Researcher: The surface this nanobody covers is a mostly helical patch of a DUF6922 domain-containing protein from Bacteroidota, where acidic and polar side chains sit beside hydrophobic ones.

The target sequence is: MEKNKIWFIHRILEYGLLRDWVFILKKYGIDEIAQIAINLKDLDKKTISLISVLSGVPKENFLCYNTEASNQKHWNLKKVNE

The starting nanobody is: QVQLQESGGGLEQAGDSLRLSCAASGLTFSTYSFGWFRQAPGKEREFVAYISRSGVFTYYTNSVKGRFTISRDNAKNTVYLQMNSLKPEDTAVYYCARGIRYGPIDTEEGYDYWGQGTQVTVSS

This is the structural model for those sequences.
């Protein structure tokens, strides 16, 4: 329940059917789903892209999108100063 | 002007309970997420708990899971931290902070306004 809701969302985003996605999007809204998703340590790139399109959140804001150490040019420094 | 004011800190013994409050003003409370952080003497400020703007999603640092509960009351523009089974290592100044939209939830960079803090001291 309270301690497992983020885990539940994570499982749906990783393994859920289309109807599961519709359910959580209708129940919680894209804004809160996106807020959870950007903080997850492991999401596949297709899922990140889909949520980015639906929410408008840039892919660069997703934690697991930026896990490659070799691509650490500027960790959104301009966005942080805004 | 956004203001966050923590209250409820004090001196407790190990095993006791304490509830912190964070009164928020100068903002549309229901549209923001909030977090609690704490800073022990000589240490960096660390994440404790997060609550989403709807209150549906919460997240805790591992050392407080099962003992601390974050909650919010949108009618009173207030965030709470219920701290049960207190331990000496919970001794710290506790800060309430307002979350940045789509920011990280467990680091300071995800928060743009901070309260002045309330001292919690737990003796053994």
């Amino acid at each position: 329940m309270e301690k497992n809701k983020i885990w539940f969302i994570h499982r749906i985003l990783e393994y859920g059917l289309l109807r599961d996605w519709v359910f959580i999007l209708k129940k919680y809204g894209i804004d809160e789903i996106a807020q959870i998703a950007i903080n997850l340590k492991d999401l596949d790139k297709k899922t990140i892209s889909l949520i980015s399109v639906l929410s408008g959140v840039p892919k660069e804001n997703f934690l697991c999108y930026n896990t490659e150490a070799s691509n650490q040019k500027h960790w959104n420094l301009k966005k942080v100063n805004e | 002007q956004v203001q966050l004011q923590e209250s409820g800190g004090g001196l407790e013994q190990a095993g006791d309970s304490l509830r912190l409050s964070c009164a928020a003003s100068g903002l549309t409370f229901s549209t923001y997420s909030f977090g609690w952080f704490r800073q022990a003497p000589g240490k960096e400020r660390e994440f404790v708990a997060y609550i989403s703007r709807s209150g549906v999603f919460t997240y805790y640092t591992n050392s407080v899971k099962g003992r601390f509960t974050i909650s919010r009351d949108n009618a009173k523009n207030t965030v709470y931290l219920q701290m049960n089974s207190l331990k000496p290592e919970d001794t710290a100044v506790y800060y309430c902070a307002r979350g940045i939209r789509y920011g990280p939830i467990d680091t300071e960079e995800g928060y743009d306004y901070w309260g002045q803090g309330t001292q919690v001291t737990v003796s053994s």

How does the binder meet that patch?

Modeller: Through CDR2 and CDR3, with residues numbered sequentially along each chain rather than by an antibody scheme. CDR2 faces the target's D31 and E32 and lays F57 across the target's K5, I9, Y28, E32 and I36. CDR3 runs from the target's D31 past Q35 to N39. Every structure and binding outcome here comes from computation, not from experiment.

Researcher: The first trial is R53K, in CDR2. What happens?

Modeller: Predicted binding is stronger. Lysine keeps the arginine's salt bridge to the target's D31 and its backbone hydrogen bond with E32, while its close packing shifts from D31 to E32. A positive charge suits this acidic pair, and the slimmer lysine may fit it more easily. K53 is carried forward.

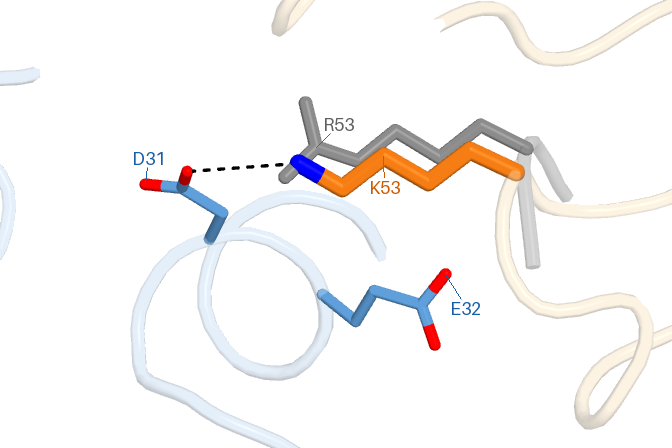
R53K beside the target's D31 and E32, with the old side chain gray, the new one orange and target residues blue. In every panel, a dashed line is a polar contact in that particular model; the text follows the consensus of the predictions, so the two can differ.

Researcher: What about R101P, in CDR3?

Modeller: The calculation strongly disfavors it. The binder's R101 forms a salt bridge with the target's D31, and with proline there the complex has no reliable predicted arrangement. Proline removes the charge and restricts the backbone, and either could matter. R101 stays.

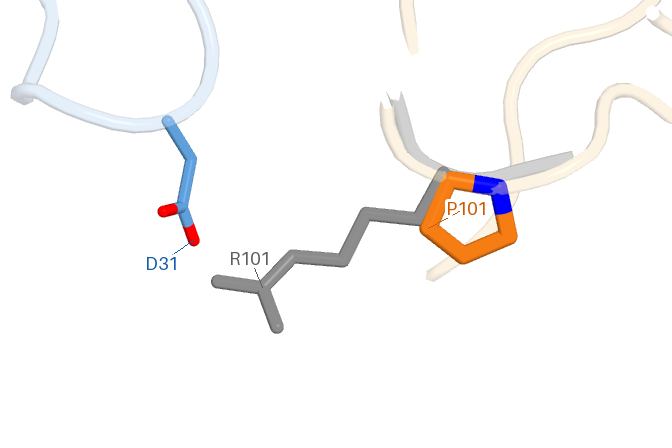
R101P near the target's D31, with the variant laid onto the earlier design's pose.

Researcher: And G103Y, further along that loop?

Modeller: Predicted affinity decreases. Tyrosine keeps the glycine's backbone hydrogen bond with the target's Q35 but adds no steady contact. The binder's neighboring Y102 gains a backbone hydrogen bond with the target's N61 and stops packing against Q35. In this version of the loop, the ring seems to disturb its neighbor for little return, so glycine stays.

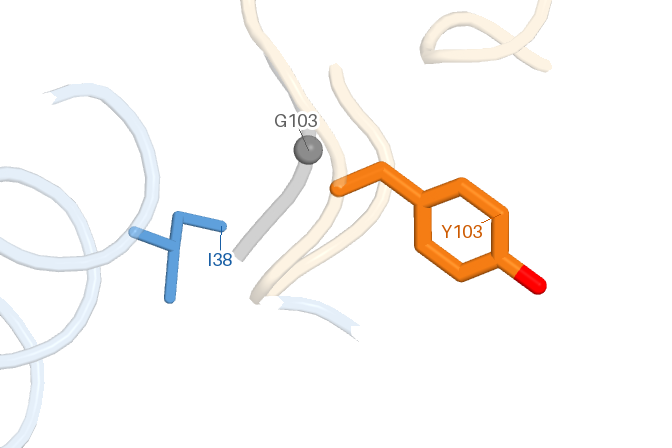
G103Y with the target's I38.

Researcher: How does Y50W fare, at the start of CDR2?

Modeller: It is predicted to bind much more tightly. The tyrosine only grazes the target's Q35, whereas tryptophan rests against both Q35 and I36. The binder's F57 also gains contact with the target's I6. The larger ring probably fills space that tyrosine leaves open and covers more nonpolar surface. The best design so far now carries W50 and K53.

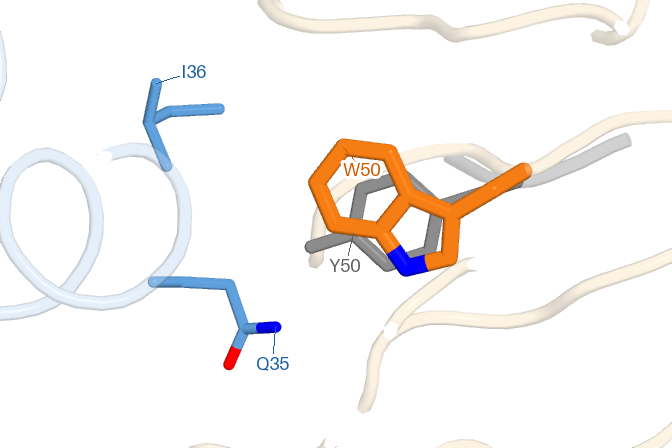
Y50W against the target's Q35 and I36.

Researcher: What does W50T+S52D+Y59V+Y102D do?

Modeller: Predicted binding is far weaker, and no dependable pose emerges. The binder gives up the rings of W50, which covers the target's Q35 and I36, Y59, which meets I6, and Y102, which spans D31, A34, Q35 and V57. It also puts aspartates where S52 and Y102 hydrogen-bond to the target's E32 and D31. Lost packing and charge repulsion are both plausible, though no single mutation can be blamed.

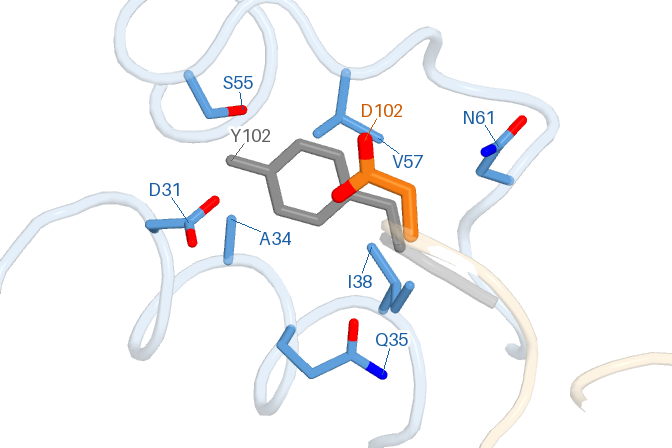
Y102D among the target's D31, A34, Q35, V57 and N61, with the variant laid onto the earlier design's pose.

Researcher: What about P104D alone, in CDR3?

Modeller: Predicted affinity decreases sharply. The proline only brushes the target's N39, yet the aspartate variant cannot be placed with confidence. So light a contact does not explain the loss. Perhaps the site tolerates a negative charge poorly, since a carboxylate is costly to shield from water.

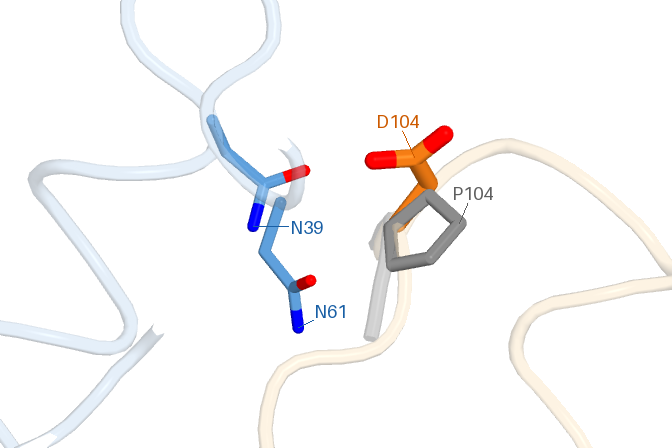
P104D near the target's N39 and N61, with the variant laid onto the earlier design's pose.

Researcher: And I100T, in the same loop?

Modeller: That variant is predicted to bind more weakly. Either side chain makes only glancing contact with the target's Q35. The difference appears at the binder's Y102, which loses its packing against the target's D31 and A34 and its backbone hydrogen bond with Q35. This suggests that isoleucine helps hold the loop in shape, so I100 stays.

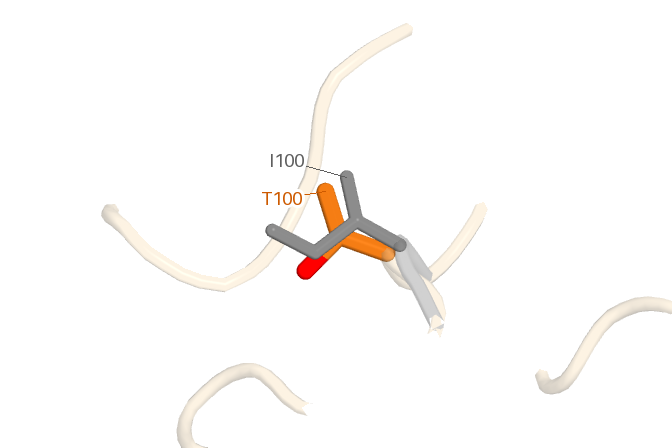
I100T, with no target residue close enough to be drawn.

Researcher: Back in CDR2, how does F57L do?

Modeller: It is heavily disfavored by the calculation. In the best design so far, F57 nestles among the target's K5, I6, I9, Y28, E32 and I36. With leucine, the binding position becomes uncertain. Leucine is hydrophobic too, so the site probably needs the breadth and flat shape of the phenyl ring as well.

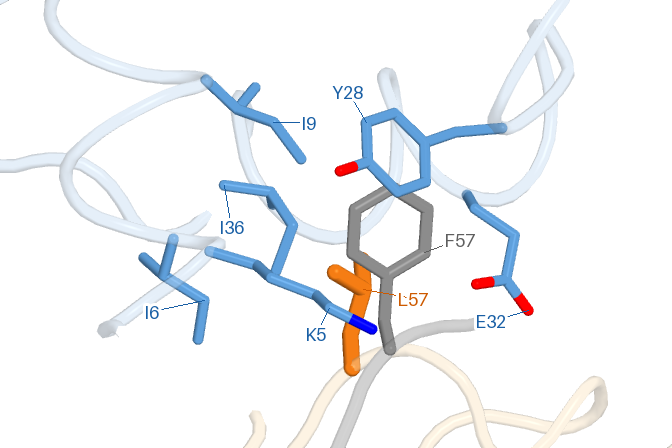
F57L among the target's K5, I6, I9, Y28, E32 and I36.

Researcher: What comes of S52H+F57Y+G103N+I105H?

Modeller: Predicted binding is much weaker, without a trustworthy model of the complex. Histidine may crowd the spot where the binder's S52 hydrogen-bonds to the target's E32, and Y57 brings a hydroxyl to a largely nonpolar site. In CDR3, G103 has backbone hydrogen bonds with the target's Q35 and now N39, and I105 both bonds to and leans on N39. With both loops altered, the causes cannot be separated.

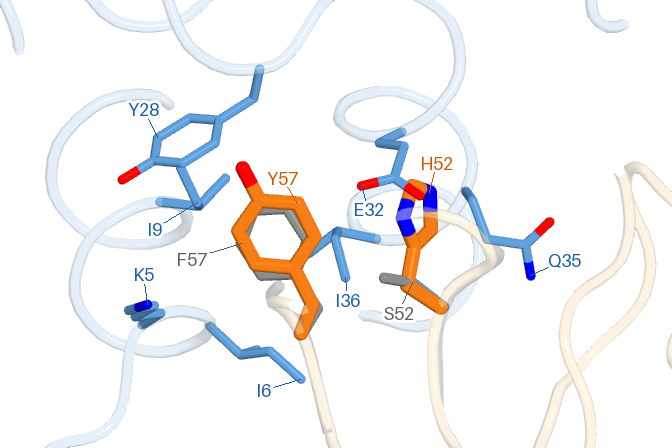
F57Y and S52H near the target's I9, Y28, E32, Q35 and I36, with the variant laid onto the earlier design's pose.

Researcher: And S52Y+S54K+G103N+I105E?

Modeller: Predicted affinity decreases steeply, and the binder finds no convincing position. Its S52 and S54 both hydrogen-bond to the target's E32. Lysine might seem a good partner for that acid, but long or bulky replacements may not fit where the small hydroxyls do. The mutations beside the target's Q35 and N39 could equally be responsible.

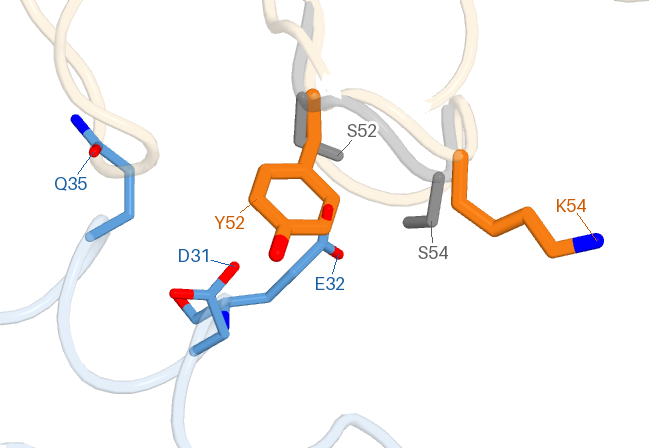
S52Y and S54K by the target's D31, E32 and Q35, with the variant laid onto the earlier design's pose.

Researcher: What is the outcome of S52P+F57Y+T58I+P104T?

Modeller: The calculation disfavors it by a wide margin and gives no reliable pose. Proline cannot donate the hydrogen bond that the binder's S52 offers the target's E32, and F57 again acquires a hydroxyl. The binder's T58 and P104 only skim the target's I6 and N39, respectively, but P104D shows that a light contact is no guarantee of tolerance. The individual effects remain unknown.

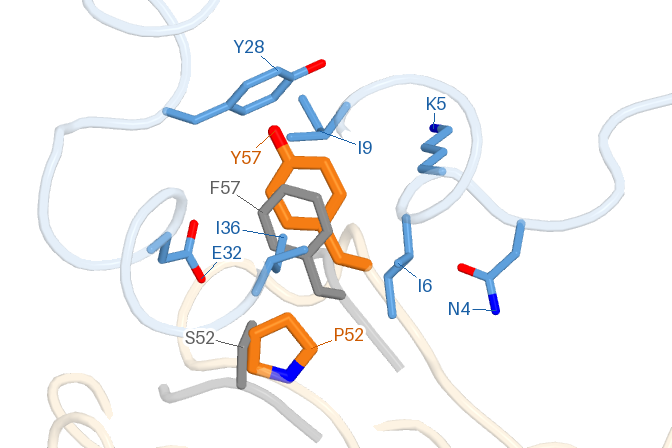
F57Y and S52P among the target's K5, I6, I9, Y28, E32 and I36.

Researcher: What does R101P do now that the binder has W50?

Modeller: Predicted binding is weaker, though the drop is smaller than before. The salt bridge to the target's D31 disappears, and proline makes only a faint contact with Q35. The complex does hold a pose this time, possibly because W50 anchors it better. R101 is retained.

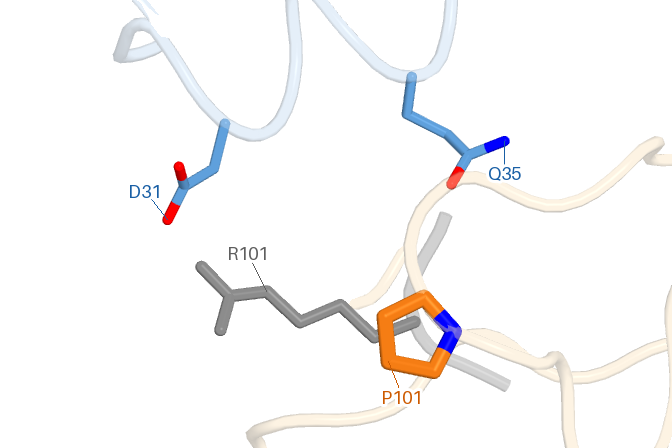
R101P with the target's D31 and Q35.

Researcher: How about F57Y+G103Y+P104R+T107S?

Modeller: It is predicted to bind far more weakly, with no clear placement on the target. The binder's F57 site changes along with the CDR3 stretch beside the target's Q35 and N39, where R104 introduces a charge. The binder's T107 has no lasting contact to lose. Every combination with F57Y so far fares badly, which casts suspicion on the hydroxyl without isolating it.

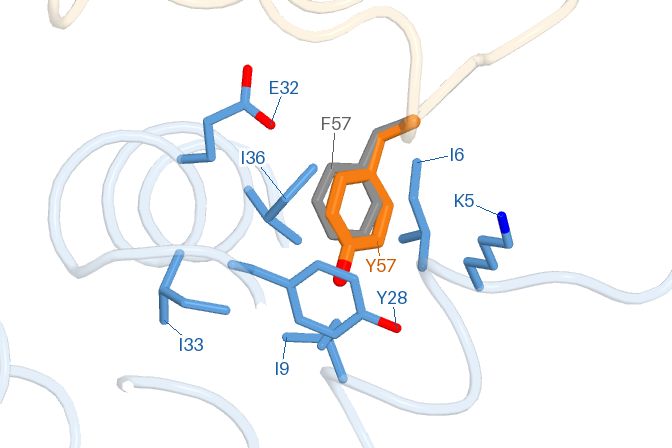
F57Y among the target's K5, I6, I9, Y28, E32, I33 and I36, with the variant laid onto the earlier design's pose.

Researcher: And W50Y+I100T+G103Y+E108A?

Modeller: Predicted affinity decreases greatly, and the pose is unresolved. Reverting W50 gives up the ring that covers the target's Q35 and I36, while I100T and G103Y are each disfavored alone in earlier trials. Those costs may add up. The binder's E108 has no consistent target contact, so its part is unclear.

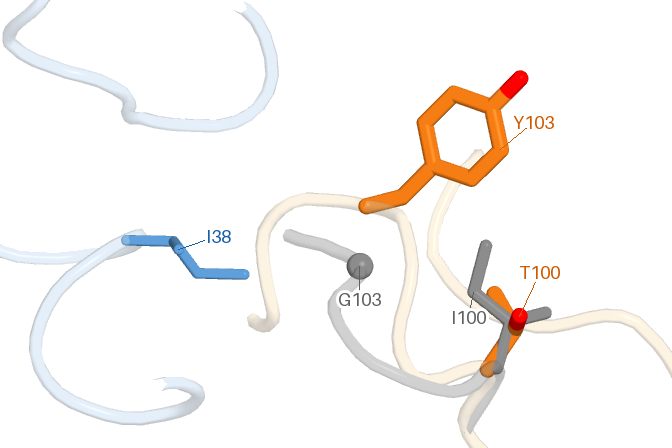
G103Y and I100T with the target's I38, the variant laid onto the earlier design's pose.

Researcher: What happens with R101P+G103Y+P104L+T107R?

Modeller: This combination is favored by the calculation and becomes the best design so far. Where the binder's P104 only brushes the target's N39, leucine settles against I38, N39 and L63. The binder's Y102 also reaches I38, and R107 lightly meets L63. In exchange, P101 gives up the salt bridge to the target's D31, and Y103 keeps the backbone hydrogen bond with Q35 but loses the one with N39.

The new hydrophobic packing plausibly outweighs those losses, although no variant isolates L104. Notably, R101P and G103Y are each disfavored alone, so their effects may depend on the rest of the loop.

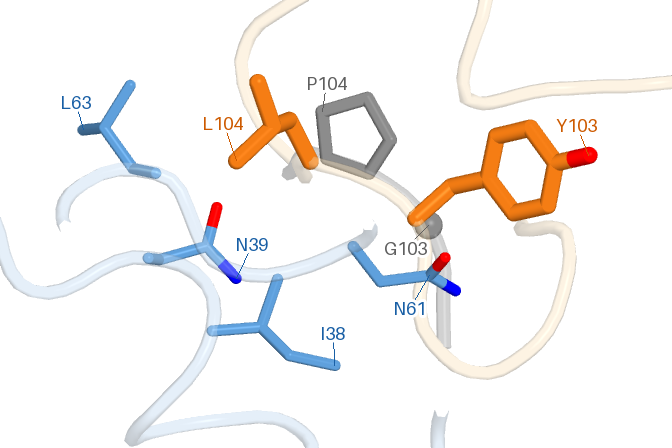
G103Y and P104L beside the target's I38, N39, N61 and L63.

Researcher: From there, what does W50Y+K53W+Y102P+L104N do?

Modeller: Predicted binding is far weaker, with no credible pose. The binder loses W50's coverage of the target's Q35 and I36, K53's charge beside D31, and Y102's broad contact from D31 to V57. A polar asparagine also replaces the leucine against the target's I38 and L63. Any of these could hurt, and none is carried forward.

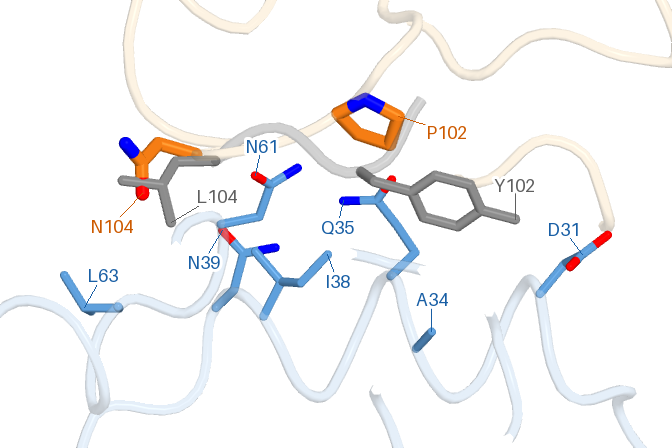
Y102P and L104N near the target's D31, Q35, I38, N39 and L63, with the variant laid onto the earlier design's pose.

Researcher: Which design is best overall?

Modeller: The one carrying Y50W+R53K+R101P+G103Y+P104L+T107R. It is predicted to bind much more tightly than the starting nanobody, and its interface is modelled with confidence.

The final sequence is: QVQLQESGGGLEQAGDSLRLSCAASGLTFSTYSFGWFRQAPGKEREFVAWISKSGVFTYYTNSVKGRFTISRDNAKNTVYLQMNSLKPEDTAVYYCARGIPYYLIDREEGYDYWGQGTQVTVSS

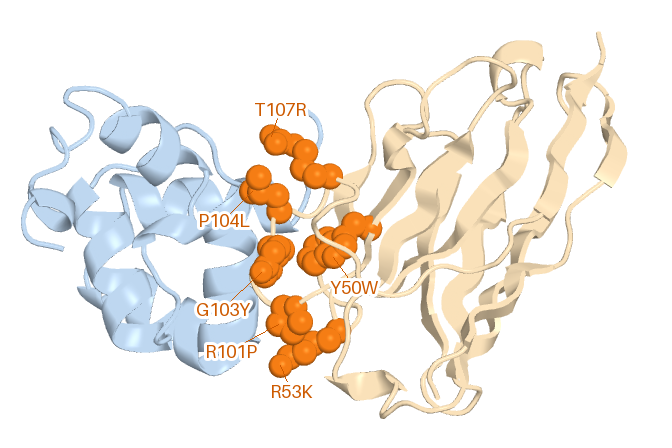
The whole final complex, with the target pale blue, the binder pale orange and the side chains that differ from the start as orange spheres.

Researcher: So what does this target want from a binder?

Modeller: In CDR2, the predictions favor tryptophan at 50 over the target's Q35 and I36, and phenylalanine at 57 in the site lined by I6, I9, Y28 and I36, flanked by the binder's V56 and Y59. The target's acidic D31 and E32 are served by lysine at 53 and small hydrogen-bonding serines at 52 and 54, though the serines are only ever changed in combinations.

In CDR3, they favor tyrosine at 102 for its hydrogen bonds and broad packing, apparently supported by isoleucine at 100. The favored loop also has a nonpolar leucine at 104 against the target's I38 and L63, with backbone hydrogen bonds from positions 103 and 105 to the target's Q35 and N39, respectively.

They argue against smaller side chains at 50 or 57, threonine at 100 and aspartate at 104, and less directly against acids facing the target's D31 and E32. Proline at 101 and tyrosine at 103 are best avoided as lone mutations, since they are favored only together with L104 and R107.